Q: A tryptophan on a strand, surrounded by loops, marks the site on this target, the ferredoxin subunit of nitrite reductase and ring-hydroxylating dioxygenase from Methanolobus.

The target sequence is: MTSWTIAASETDVKEGKMKPVELGGTRILLVRVDGEIFAIENRCPHMNCPLQGGILVDHSIKCPCHSWTFDLRTGAYVASDKIKVNVYETQLKDGNISVLV

The starting minibinder, 93 residues long, is: SYSEYVERLLEFLRRAVMRGDLESLEKFLNLIERAYPKEAHEVIKEVDKLFEMVLEGKSKEAIERKYREVKSKLEKLLYEKPSDKLIEILKQQ

This is the structural model for those sequences.
Amino acid sequence: MTSWTIAASETDVKEGKMKPVELGGTRILLVRVDGEIFAIENRCPHMNCPLQGGILVDHSIKCPCHSWTFDLRTGAYVASDKIKVNVYETQLKDGNISVLV
Amino acid sequence: SYSEYVERLLEFLRRAVMRGDLESLEKFLNLIERAYPKEAHEVIKEVDKLFEMVLEGKSKEAIERKYREVKSKLEKLLYEKPSDKLIEILKQQ
């Protein structure tokens, strides 16, 4: 069962910035790029490193530990779409960022 | 014996990589990082290159050649710098 959960205030995630949140035991990373909010699983499947603190390049995030890079839109590992991090729908409403978990 | 542990570890790596098994690869890499913190980054880089070749579907010949190169480098590390910590970790599994 999935439901919309308020994750943060809209102002908590500035352009080019990221905010780690935990929603019901799920670690999620909120990222703003070109005005759009993305929500991805905050765990690199390579060695379980958090993606927070990584490098944002266009619509990709590079893991700070071993540079595995994932597309923010699809969650796909850049070297193979057979490996993905979870991507979650987001909604901006009434000054809040909500995530569908 | 130590050589038996080394052989089992290398077989574990081979199976993890050749099957594209990320979960098993993660276990191997974490074990190496714990046992060889100074050398781990370079080992991880080389193993990652091999794993990517498998995911990309490179030829069996190219993958086998890269595997032998990675195995040789890893054997050199394991036998030149035997690790009591490695044995300790493997005994807990």

How do they meet?

A: Binder helix 2 lies against the target's loop from Pro45 to Asn48, while helix 3 runs past target His66, Trp68 and the loop from Tyr77 to Ser80. Every structure here is predicted, and each change in binding is a computer model's judgment of that structure, not a measurement.

Q: The first round mutates binder aspartate 48 to threonine. What happens?

A: It is predicted to impair binding severely. Asp48, on helix 3, hydrogen-bonds to and rests against target His46 and Trp68, whereas the variant has no reliable placement. Neutral, branched threonine probably cannot serve both ring nitrogens as a carboxylate can.

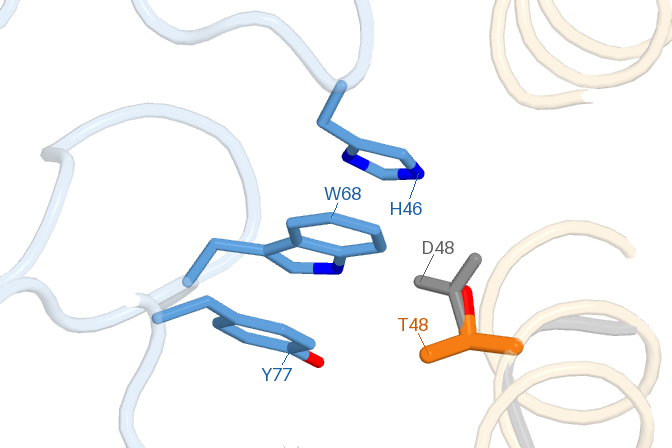
Aspartate 48 to threonine is overlaid on the parent's pose, with the old side chain gray, the new one orange, and target His46, Trp68 and Tyr77 blue. Each close-up shows one of several predicted models, with close polar atoms joined by dashes; the text counts only contacts that most of the models share.

Q: What about binder leucine 55 to phenylalanine?

A: That is far inferior by the score. Leu55, further along helix 3, touches target Ser80. With phenylalanine the docking becomes uncertain, perhaps because a rigid ring fits poorly against that loop.

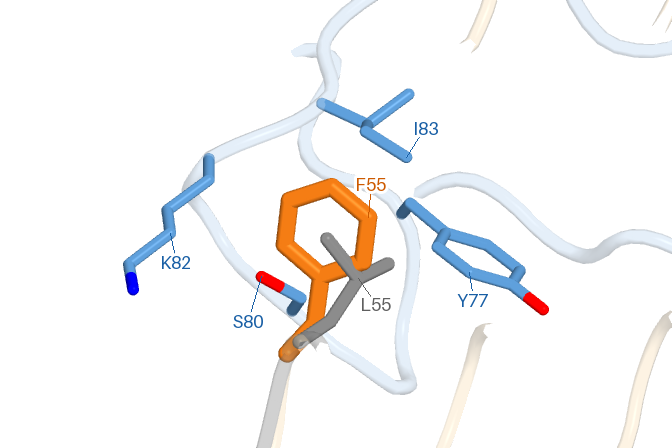
Leucine 55 to phenylalanine is overlaid on the parent's pose beside target Tyr77, Ser80, Lys82 and Ile83.

Q: And binder aspartate 48 to glycine?

A: The modelled interface deteriorates sharply, leaving no dependable pose. Glycine has no side chain to bond with target His46 and Trp68, and it may also loosen the helix.

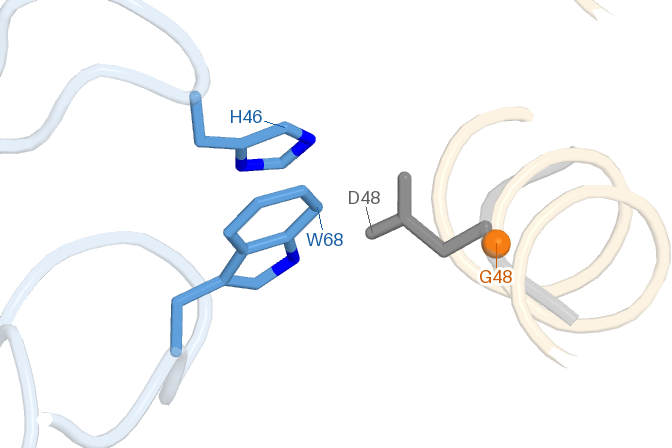
Aspartate 48 to glycine is superimposed on the parent's pose near target His46 and Trp68.

Q: The next round changes binder leucine 22 to arginine and leucine 29 to glutamine. How does it fare?

A: The pair is predicted to impair binding greatly. On helix 2, Leu22 nestles against target Pro45, Trp68 and Ile83, and Leu29 against target His46 and Met47. The variant cannot be placed with confidence. Polar side chains probably suit this largely nonpolar patch badly, though neither mutation can be blamed alone.

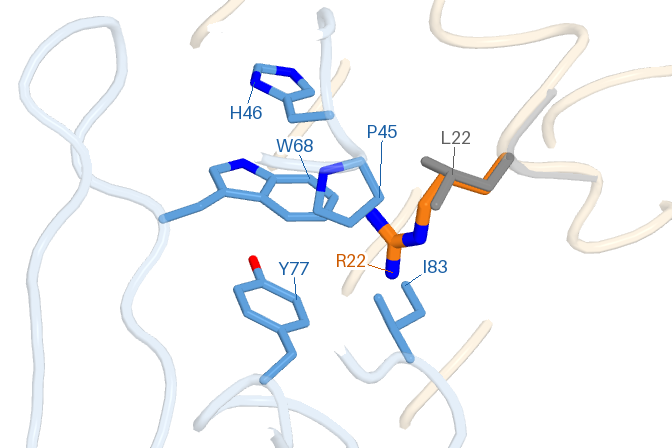
Leucine 22 to arginine is laid onto the parent's pose among target Pro45, His46, Trp68, Tyr77 and Ile83.

Q: What does binder glutamate 26 to asparagine do?

A: The modelled interface improves greatly. Glu26, on helix 2, hydrogen-bonds to target Asn48. Asn26 instead bonds to the backbone of target Pro45 and Met47 and leans on Met47. The shorter amide, which can both donate and accept hydrogen bonds, seems to match the loop's backbone better.

Elsewhere, binder Glu56 gains contact with target Ala79, binder Glu33 mostly slips off target Met47, and binder Glu52 loses its bond to target Tyr77. This variant becomes the parent sequence.

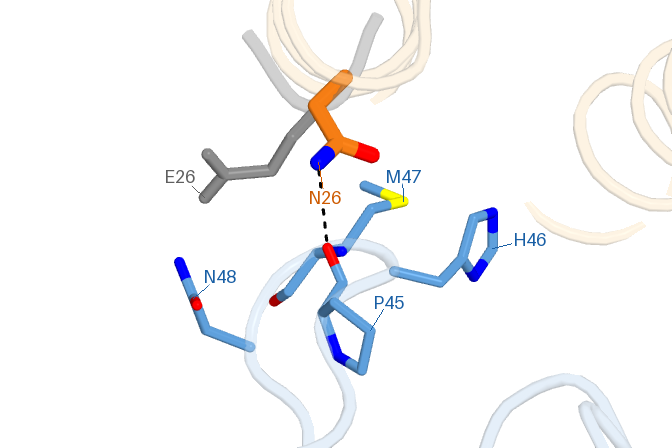
Glutamate 26 to asparagine appears beside target Pro45, His46, Met47 and Asn48.

Q: From there, what about binder glutamate 52 to alanine?

A: By the score, it is far inferior. Glu52, on helix 3, lies against target Ala79, while alanine makes no lasting contact. A methyl group is probably too short to span the gap.

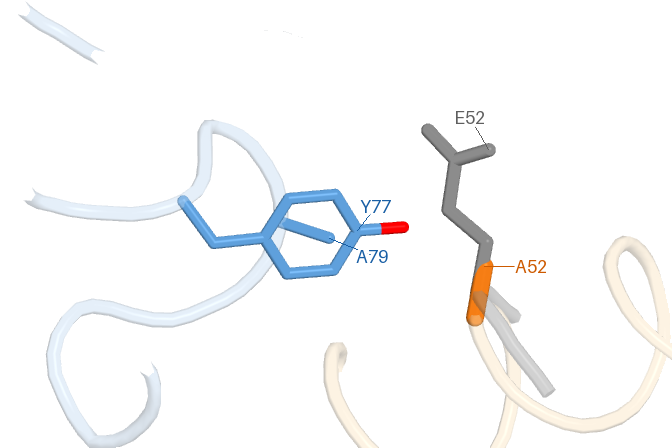
Glutamate 52 to alanine is shown with target Tyr77 and Ala79.

Q: And binder aspartate 48 to glutamine?

A: Predicted binding is heavily impaired. The parent's bonds to target His46 and Trp68 give way to an uncertain pose. Glutamine can form hydrogen bonds, but it is longer and uncharged, and either difference may matter.

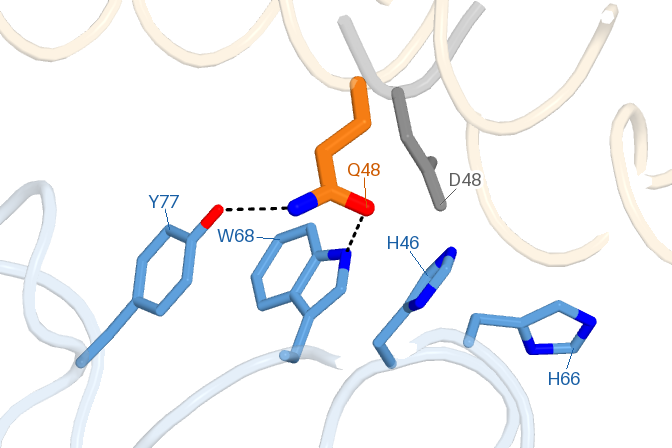
Aspartate 48 to glutamine is drawn with target His46, His66, Trp68 and Tyr77.

Q: Suppose a round takes binder aspartate 48 to glutamate and leucine 55 to alanine?

A: The modelled interface deteriorates badly, and no convincing complex emerges. Glutamate keeps the charge but may overshoot target His46 and Trp68. Alanine removes most of a side chain that now touches target Tyr77 and Ser80. The two effects cannot be separated.

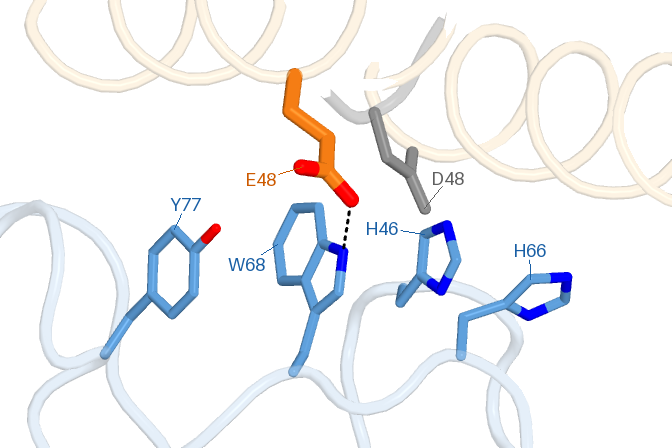
Aspartate 48 to glutamate appears with target His46, His66, Trp68 and Tyr77.

Q: How does binder isoleucine 44 to glutamate compare?

A: It is much inferior by the score. Ile44, on helix 3, sits against target Met47 and His66. Glutamate keeps the His66 contact and adds a hydrogen bond there, but leaves Met47, and binder Asp48 loses its bond to target Trp68. The new bond apparently cannot repay those losses.

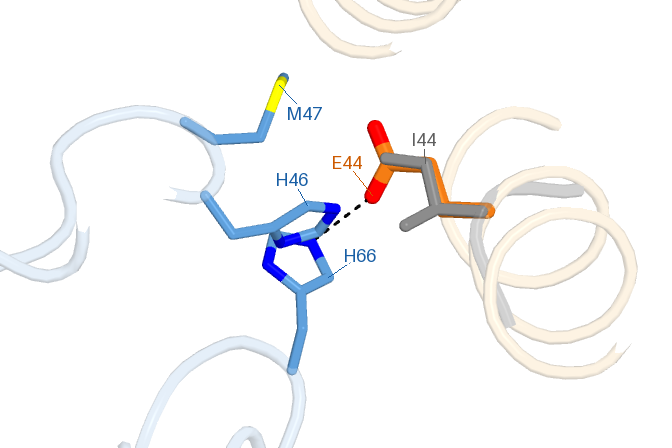
Isoleucine 44 to glutamate is shown near target His46, Met47 and His66.

Q: What about binder leucine 22 to tyrosine?

A: This mutation is predicted to impair binding strongly. Leucine fits among target Pro45, Trp68 and Ile83, whereas tyrosine leaves the binder's position in doubt. The niche may be too tight for a ring tipped with a hydroxyl.

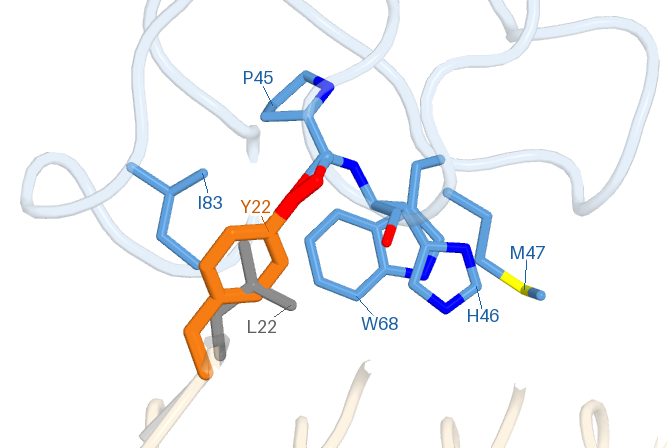
Leucine 22 to tyrosine is drawn among target Pro45, His46, Met47, Trp68 and Ile83.

Q: And binder isoleucine 44 to methionine?

A: The modelled interface deteriorates greatly. Methionine touches target His66 but not Met47. Although binder Glu52 regains its bond to target Tyr77, binder Asp48 again loses its bond to target Trp68. Both replacements of Ile44 share these losses, suggesting that its branched shape matters beyond being nonpolar.

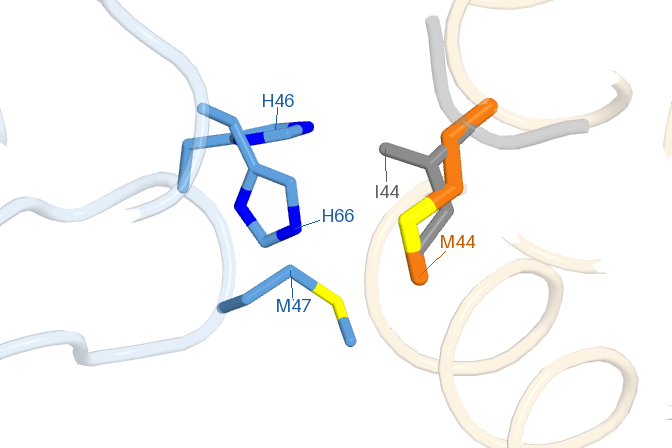
Isoleucine 44 to methionine appears beside target His46, Met47 and His66.

Q: What comes of binder leucine 29 to isoleucine?

A: The variant is far inferior by the score. Ile29 still meets target His46 and Met47, but binder Asn26 loses its bond to that methionine's backbone, and binder Ile44 loses contact with the same residue. Branching nearer the helix may disturb how the neighbors sit.

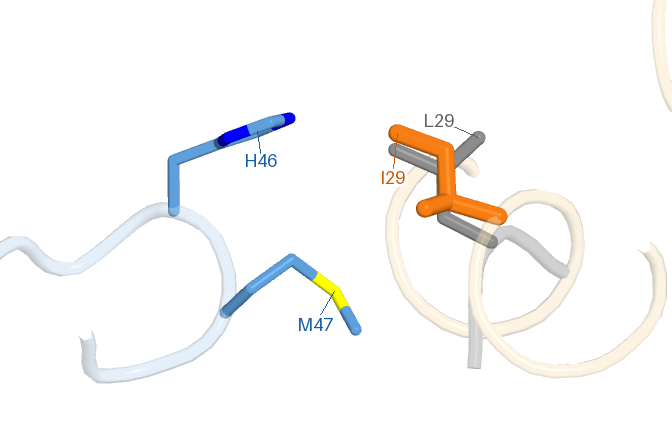
Leucine 29 to isoleucine is shown against target His46 and Met47.

Q: Next come binder histidine 41 to arginine and phenylalanine 51 to proline. What is the result?

A: Together they are predicted to impair binding severely, with no trustworthy pose. On helix 3, His41 only grazes target Cys65 and His66, while Phe51 rests on target Trp68. Proline removes that aromatic contact and tends to break helices, a plausible cause, although arginine may contribute.

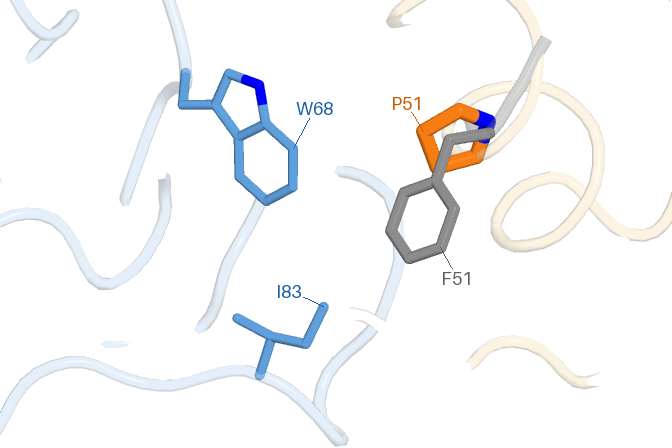
Phenylalanine 51 to proline is overlaid on the parent's pose near target Trp68 and Ile83.

Q: What about binder glutamate 33 to valine with glutamate 52 to valine?

A: This pair is superior by the score. Position 33 only brushes target Met47, before and after. Val52 keeps the contact with target Ala79 and adds Tyr77, whose ring may favor a nonpolar neighbor.

Binder Leu55 trades target Tyr77 for Ile83, and its backbone bonds to target Lys82. Binder Glu56 leaves target Ala79 and hydrogen-bonds to Ser80. The changes cluster near Val52, but neither mutation is tested alone. Both enter the parent sequence.

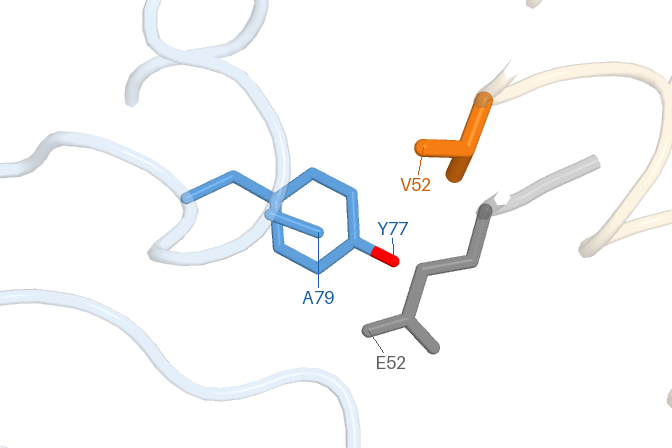
Glutamate 52 to valine is drawn with target Tyr77 and Ala79.

Q: And binder phenylalanine 51 to tryptophan?

A: The modelled interface deteriorates steeply. Phenylalanine lies against target Trp68, but the variant finds no well-defined placement. The larger double ring probably crowds this spot.

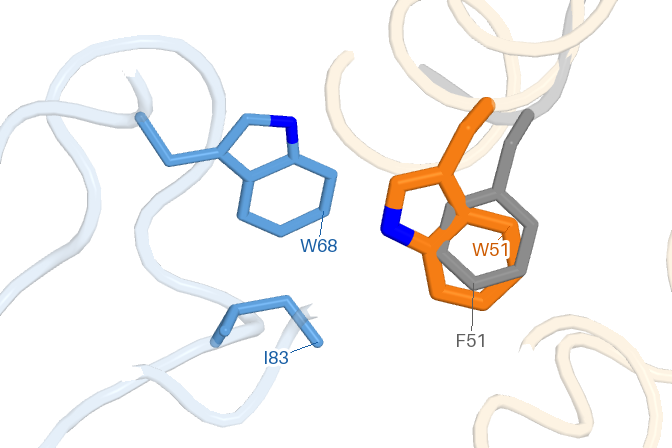
Phenylalanine 51 to tryptophan is superimposed on the parent's pose beside target Trp68 and Ile83.

Q: How does binder glutamate 56 to glutamine fare?

A: It is predicted to improve binding. Glu56, on helix 3, touches and hydrogen-bonds to target Ser80, but sits near the like charge of target Asp81. Gln56 bonds instead to the backbone of target Ala79, with which binder Val52 loses contact. Relief of charge repulsion is a likely reason for the gain, and the mutation is kept.

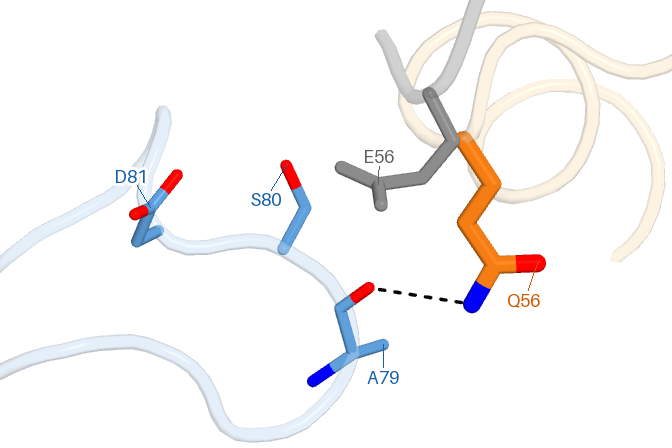
Glutamate 56 to glutamine appears near target Ala79, Ser80 and Asp81.

Q: Which design is best overall?

A: The one carrying Asn26, Val33, Val52 and Gln56, which is far superior to the start by the score.

Its sequence is: SYSEYVERLLEFLRRAVMRGDLESLNKFLNLIVRAYPKEAHEVIKEVDKLFVMVLQGKSKEAIERKYREVKSKLEKLLYEKPSDKLIEILKQQ

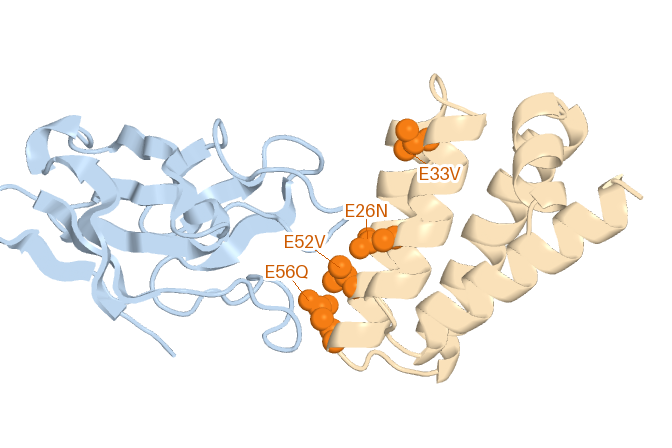
The final complex shows the target in pale blue and the binder in pale orange, with side chains that differ from the start as orange spheres.

Q: So what does this target want from a binder?

A: The predictions favor aspartate at binder position 48, bonded to target His46 and Trp68, surrounded by closely fitted nonpolar side chains. Binder Leu22 and Phe51 meet target Trp68, while binder Leu29 and Ile44 meet target Met47.

At the edges, they favor neutral amides that reach the target's backbone, Asn26 and Gln56, along with binder Leu55 against target Ser80 and Ile83. Binder Val52 against target Tyr77 is also favored, at least alongside binder Val33.

They disfavor replacing binder Asp48, enlarging positions 22, 51 or 55, reshaping 29 or 44, and trimming 52 to alanine. Polar groups on the nonpolar patch, proline in helix 3 and negative charge beside target Asp81 also appear best avoided.